The target is a (2Fe-2S) ferredoxin domain-containing protein from Desulfatibacillum.

Target sequence: MVFVGLKYCGGCTPRYDRVEFVNRLKEKIAKHVRLVSYDDPRAEHVLVVVGCESACAETEPFKDKTVHLASQEEDLERMAETLIMLDNGNNT

Starting minibinder: MKLNKKELIKYYIYYDNRYMRTRMLLKRVERTGGTTTTITILKEMLQFDEEAMEAIKAELREL

Predicted starting complex, target first:
Amino acid sequence: MVFVGLKYCGGCTPRYDRVEFVNRLKEKIAKHVRLVSYDDPRAEHVLVVVGCESACAETEPFKDKTVHLASQEEDLERMAETLIMLDNGNNT
Amino acid sequence: MKLNKKELIKYYIYYDNRYMRTRMLLKRVERTGGTTTTITILKEMLQFDEEAMEAIKAELREL
Repeated sequence: MVFVGLKYCGGCTPRYDRVEFVNRLKEKIAKHVRLVSYDDPRAEHVLVVVGCESACAETEPFKDKTVHLASQEEDLERMAETLIMLDNGNNT
Repeated sequence: MKLNKKELIKYYIYYDNRYMRTRMLLKRVERTGGTTTTITILKEMLQFDEEAMEAIKAELREL
């Protein structure tokens, strides 16, 4: 089980339902990844769910963590695959 | 020189991040009326990153 921080970014004019995106993502990754607060010390990775791209250019608050980006609802399958790989890599 | 499983996953994540940053840039360039040359280069970068990720997944399946 891998812990991944969750952060919403650029919510001023979102182009898709980011809450629905995260809910669907949770269903796909449930056996491998638990989404936690972005500042949780257990999480070495953070998923940033981007709404308005211009408001999300910086990832500096996450300098000690690996940042993953999702910016449209079509990212769902790719993001699920990527996050599941994190659990597969922890087996060593 | 062979990459181990951790290294393969590290590079997969690298290309995933680069893909996302490039796609966000492409949308900005298209919105602001960038040149056809710039748009073509960015689309080629996206395709390369996708292919790299698929190749890395194939190597992971062989481990």

All structures and binding outcomes here are computed predictions, not measurements.

## Trial 1: positions 20, 24 and 57

The first edits to the binder are M to H at position 20, M to K at 24 and K to A at 57. In the starting design, our first parent, M20 rests against the target's L69, A70, D75 and R78, M24 touches its V50 and E53, and K57 forms a salt bridge with its E81.

This binder should bind far less avidly than the parent. It has no reliable pose to inspect, but replacing both flexible, greasy methionines with polar residues may cost useful packing.

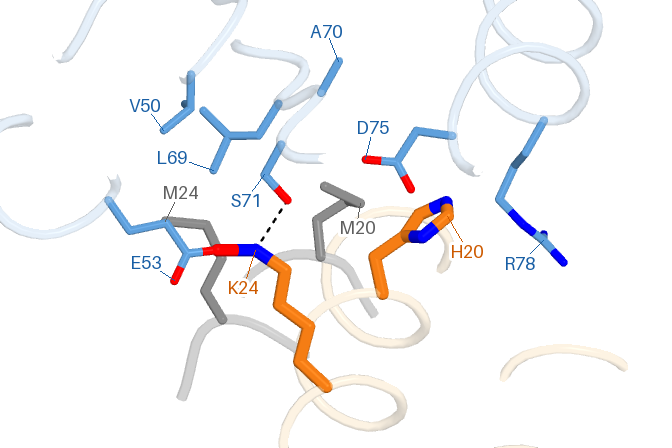
M to H at 20 and M to K at 24, with old side chains gray, new ones orange and target residues, including E53 and L69, blue. These views use one predicted model apiece and draw its polar contacts as dashes; the text counts only contacts that most of the models share.

## Trial 2: positions 6, 19 and 21

Next come K to G at position 6, Y to L at 19 and R to A at 21. The binder's K6 has no lasting contact, Y19 grazes target R78, and R21 leans on target L69.

In a word, the prediction is worse, and by a lot. The binder's placement is uncertain. Glycine may loosen the first helix, and alanine offers L69 less surface than arginine does.

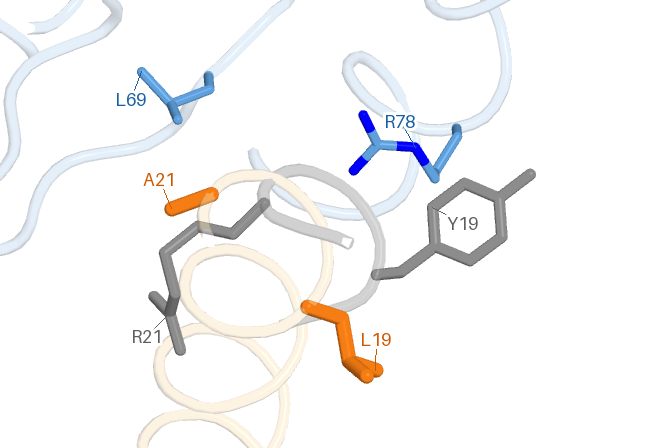
R to A at 21 and Y to L at 19, beside target L69 and R78.

## Trial 3: positions 9 and 12

The edits are I to W at position 9 and Y to V at 12. Both original residues touch M85 on a target helix, and Y12 also meets the target's T82.

Against the parent, this pair likely loses on binding. No dependable pose emerges, though moving bulk from one helical turn to the next could spoil the fit around M85.

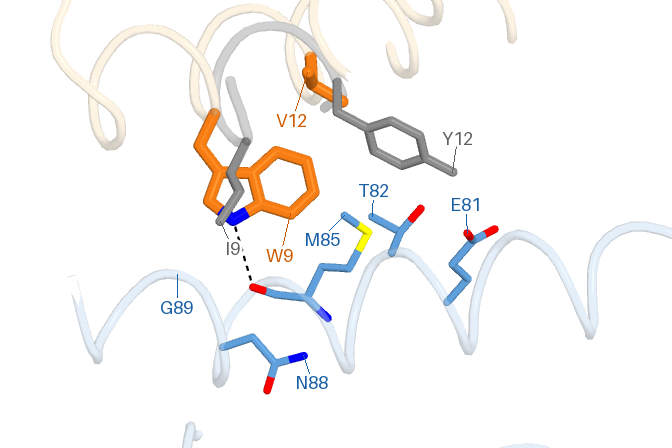
I to W at 9 and Y to V at 12, near target T82, M85 and N88.

## Trial 4: positions 20, 23 and 31

This trial changes M to F at position 20, R to K at 23 and R to P at 31. M20 covers the target's L69 patch. R23 hydrogen-bonds to target S71 and pairs with D75, while R31 sits near the like-charged target R15.

Predicted binding goes down sharply, leaving no trustworthy contacts to read. Proline may disturb the helix, and lysine may not reproduce arginine's hydrogen bonds.

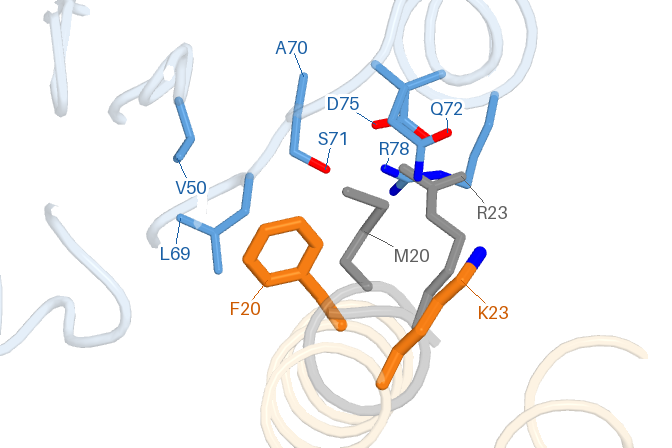
M to F at 20 and R to K at 23, with target L69, S71 and D75.

## Trial 5: positions 20 and 57

Here the edits are M to V at position 20, over the target's L69 patch, and K to V at 57, where lysine reaches target E81 and M85.

Compared with the parent, this binder shows about the same predicted affinity. V20 keeps only L69, and V57 has no steady partner. The binder's N17 now lies against L69 too, and D16 against target R78, which may compensate. The parent stays.

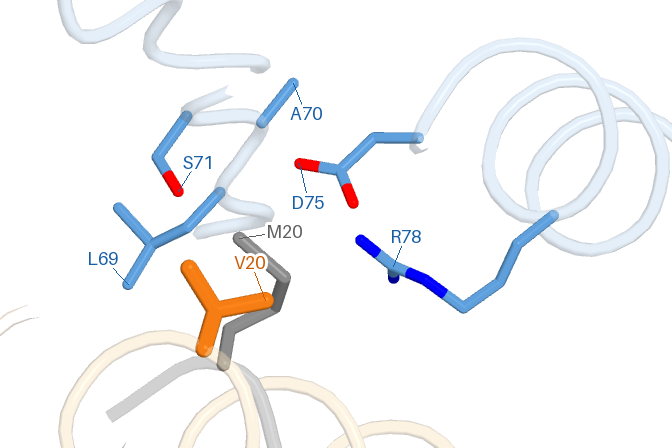
M to V at 20, with target L69, A70, D75 and R78.

## Trial 6: positions 9, 20, 24 and 60

The edits are I to H at position 9, M to I at 20, M to H at 24 and L to I at 60. I9 touches target M85 and L60 just brushes it, while the methionines cover the target's L69 and V50 region.

The complex is expected to form less readily. Its geometry is unresolved, but histidine may be too polar to replace the hydrophobic residues facing M85 and V50.

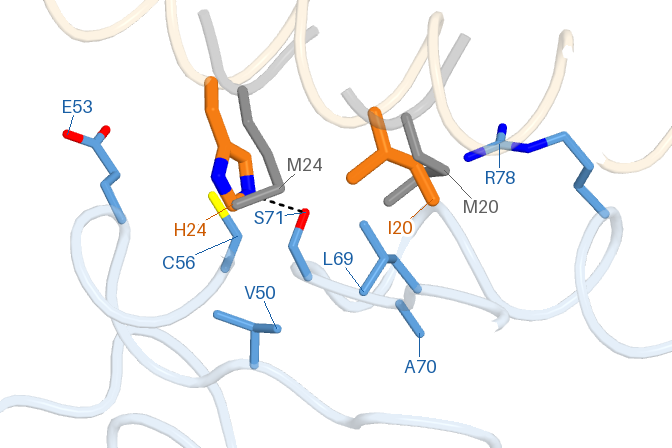
M to I at 20 and M to H at 24, near target V50, E53 and L69.

## Trial 7: positions 16, 23 and 24

Now come D to T at position 16, R to K at 23 and M to R at 24. D16 and R23 form salt bridges with target R78 and D75 respectively, and M24 meets target V50 and E53.

This binder should hold the target much less avidly than the parent. Disturbing both bridges at once is a plausible cause, though there is no credible pose to check it against.

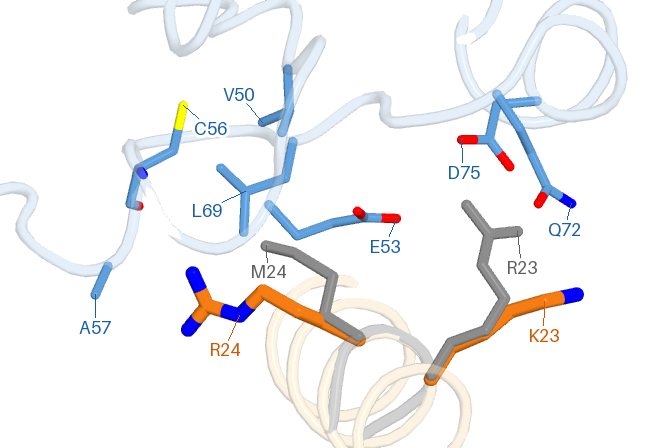
M to R at 24 and R to K at 23, overlaid on the parent's pose near target V50, E53 and D75.

## Trial 8: positions 16 and 20

This trial pairs D to S at position 16 with M to V at 20. Both old residues contact target R78, D16 through its charge and M20 as part of a footprint extending to target L69.

The one-word forecast is better. S16 hydrogen-bonds to R78, V20 sits against L69, and the binder's N17 gains a hydrogen bond to the L69 backbone. Smaller side chains may let the helix settle against that target strand. Valine only tied in trial 5, which points toward serine or the combination, although that trial also changed position 57. Both edits enter the new parent.

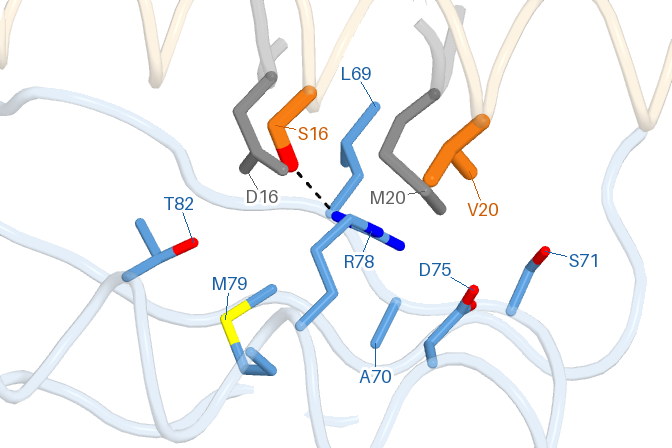
M to V at 20 and D to S at 16, with target L69 and R78.

## Trial 9: positions 12, 19 and 27

The edits are Y to M at position 12, Y to F at 19 and K to R at 27. Y12 lies across target T82 and M85, Y19 skims target R78, and K27 hydrogen-bonds to target Q72.

Against the parent, this set likely wins on binding. M12 retains M85, F19 lightly touches target D75 and R78, and R27 keeps the bond to Q72. Such similar contacts do not explain the gain. All three edits carry forward.

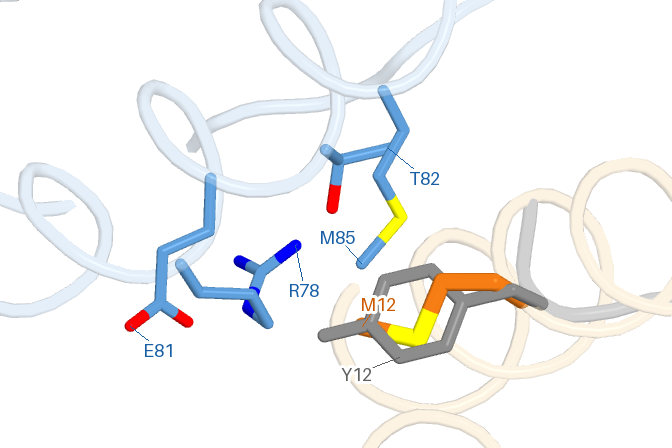
Y to M at 12, beside target T82 and M85.

## Trial 10: positions 14, 53 and 54

Next are Y to R at position 14, M to W at 53 and E to D at 54. Of the old residues, only M53, on the binder's second helix, steadily touches the target, at R78.

Computed binding drops steeply. Yet W53 spreads over target R78 and E81 and hydrogen-bonds to T82, although binder K57 loses target M85. R14 and D54 make no lasting contact, so the damage may lie within the binder: aspartate is a poor helix former, and Y14 may support the fold. The parent stays.

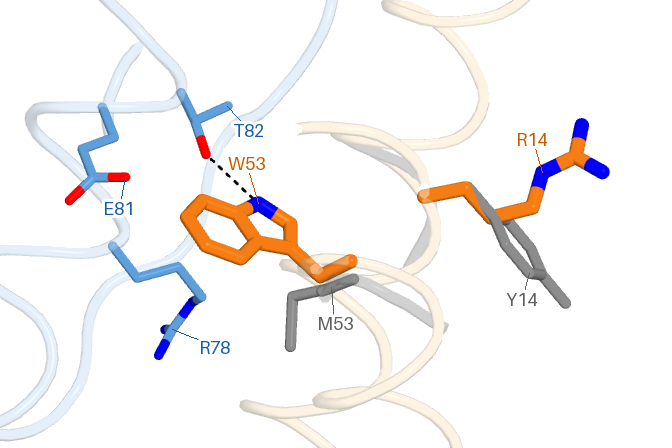
M to W at 53 and Y to R at 14, with target R78, E81 and T82.

## Trial 11: positions 44, 46, 53 and 57

This trial combines E to R at position 44, L to K at 46, M to W at 53 and K to V at 57. E44 and L46 have no regular target partner, M53 meets target R78, and K57 pairs with target E81.

Compared with the parent, this binder shows a predicted gain in affinity. W53 again lies against R78 and E81 and hydrogen-bonds to target T82. V57 hardly reaches the target, but binder R61 takes over the E81 bridge, and F19 settles against R78.

Tryptophan offers a broad face and a hydrogen bond donor, which suits long charged side chains beside a threonine. Since it made the same contacts in trial 10, the accompanying edits probably decide the difference. All four edits join the parent.

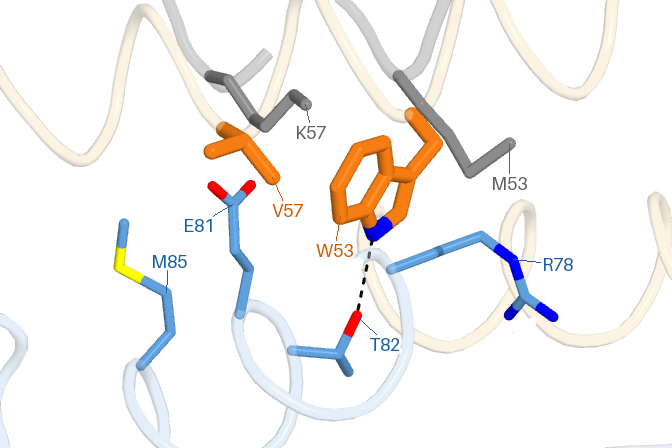
M to W at 53 and K to V at 57, facing target R78, E81, T82 and M85.

## Trial 12: positions 19, 20, 27 and 60

The edits are F to D at position 19, V to K at 20, R to N at 27 and L to W at 60. F19, V20 and L60 touch target R78, L69 and M85 respectively. In this parent, R27 forms a salt bridge with target E53 and also contacts its R15 and Q72.

The modelled complex forms far less readily. D19 does pair with R78, and K20 bonds to the L69 backbone. But N27 has a hydrogen bond in place of the E53 bridge, and binder K5 and S16 lose their bonds to target N88 and R78. The new polar contacts apparently cannot repay these losses.

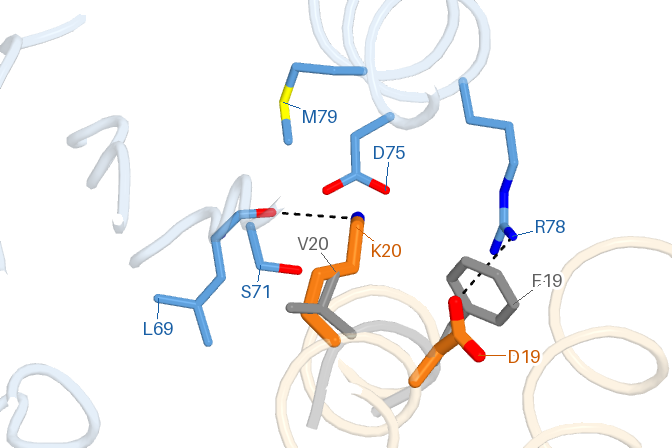
V to K at 20 and F to D at 19, near target L69, D75 and R78.

## Trial 13: positions 24, 27 and 61

Here we have M to P at position 24, R to Q at 27 and R to K at 61. M24 and R27 both contact target E53, and R61 pairs with target E81.

Summed up briefly, the prediction is much worse. K61 preserves its bridge and P24 still touches E53, but Q27 merely grazes target R15. Losing the arginine's network and putting proline inside the main binding helix are both likely costs.

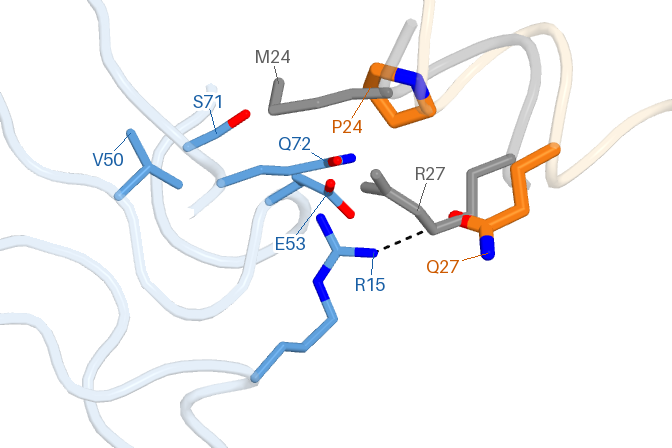
R to Q at 27 and M to P at 24, with target R15, E53 and Q72.

## Trial 14: positions 16, 21, 27 and 53

The edits are S to D at position 16, R to I at 21, R to K at 27 and W to M at 53. S16 and W53 meet target R78, R21 touches target L69, and R27 spans target R15, E53 and Q72.

This set likely loses heavily to the parent on binding. D16 regains its salt bridge and I21 holds L69, but K27 keeps only Q72 and M53 only R78. Three edits undo changes from earlier gains, which suggests that those changes matter without singling one out.

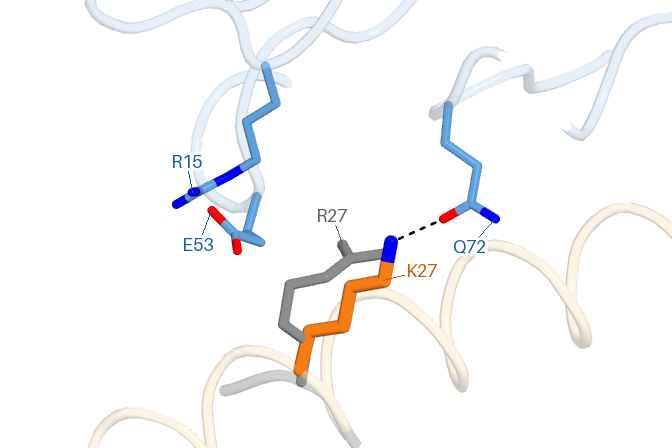
R to K at 27, among target R15, E53 and Q72.

## Trial 15: positions 19, 20 and 23

This trial makes F to Y at position 19, V to T at 20 and R to H at 23. F19 rests on target R78 and V20 on target L69, while R23 engages target S71, Q72 and D75.

Predicted binding stays roughly put. H23 keeps Q72 but gives up S71 and D75, while T20 adds hydrogen bonds to R78 and the L69 backbone. Gains and losses may cancel, and the parent is retained.

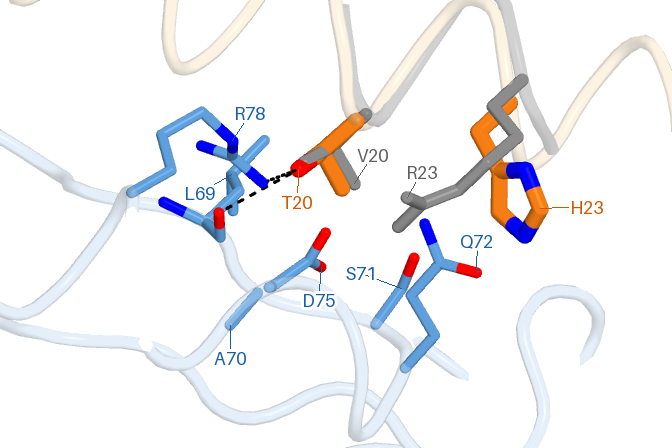
V to T at 20 and R to H at 23, with target L69, Q72 and R78.

## Trial 16: positions 5, 13, 20 and 24

The edits are K to H at position 5, I to N at 13, V to W at 20 and M to K at 24. K5 bonds to the backbone of target N88, and I13 touches target T66 and H68. V20 and M24 meet target L69 and E53 respectively.

The binder shows essentially no change in computed affinity. W20 stretches from target L69 to V50, E53 and S71, perhaps offsetting the lost N88 bond and the retreat of binder N17 and R21 from L69. Position 20 can evidently hold a large residue in this setting. The parent stays.

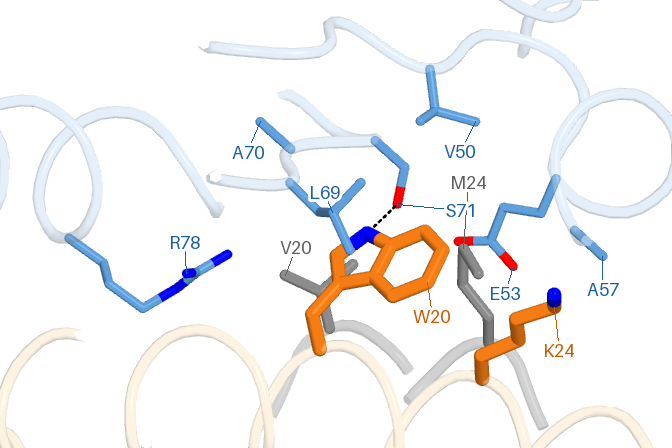
V to W at 20 and M to K at 24, near target V50, E53, L69 and S71.

## Trial 17: positions 29 and 39

The edits are V to A at position 29 and I to V at 39. Neither old residue has a persistent target contact.

This binder should bind about as avidly as the parent. The smaller replacements also stay off the interface, which probably explains the tie, and neither is kept.

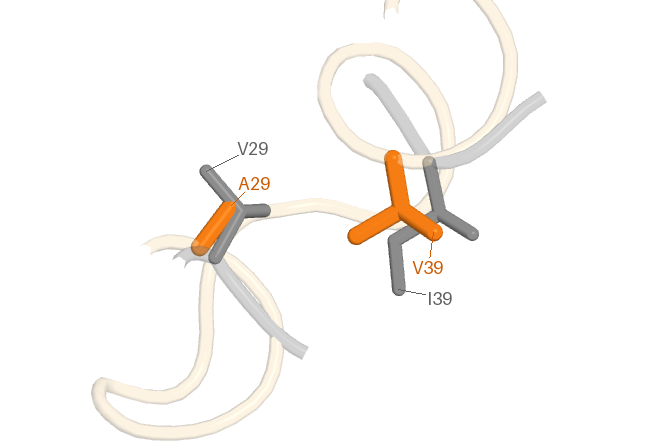
V to A at 29 and I to V at 39, with no target residue near enough to draw.

## What the target wants

The best design comes from trial 11 and is predicted to bind far better than the start. It carries M12, S16, F19, V20, R27, R44, K46, W53 and V57.

Final sequence: MKLNKKELIKYMIYYSNRFVRTRMLLRRVERTGGTTTTITILKRMKQFDEEAWEAIVAELREL

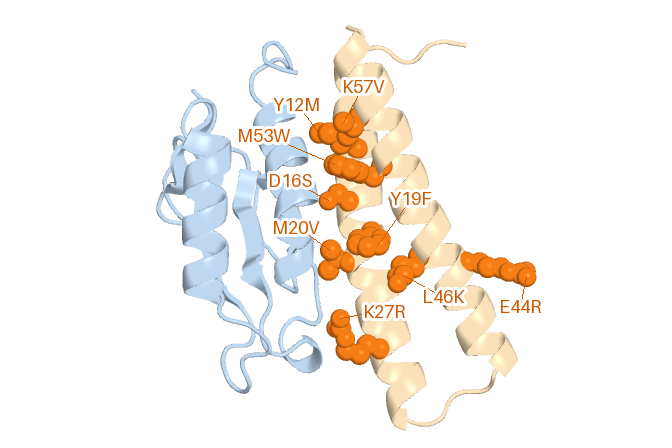
The final complex, with the target pale blue, the binder pale orange and side chains changed from the start as orange spheres.

The predictions favor a first helix lying along the target's T66 to L69 strand, with binder N17 hydrogen-bonding to the backbone and I13, V20 and R21 supplying packing. Serine at 16 with valine at 20 is the preferred pair, though threonine and tryptophan at 20 each appear in ties. Farther along, arginine at 27 reaches target E53 and Q72. Arginine at 23 pairs with target D75, a bridge that seems dispensable when other bonds compensate.

Along the target helix from R78 to M85, the predictions favor hydrophobic or aromatic side chains at binder positions 12, 19 and 60, a tryptophan at 53 bonding to target T82, and a positive residue at 61 for target E81.

Because edits always came in groups, the warnings are inferences. The predictions disfavor proline or glycine in the first helix, charges at 19 and 20 together, and shorter replacements for R27. They also argue against judging a design by new contacts alone, since edits away from the interface may outweigh them.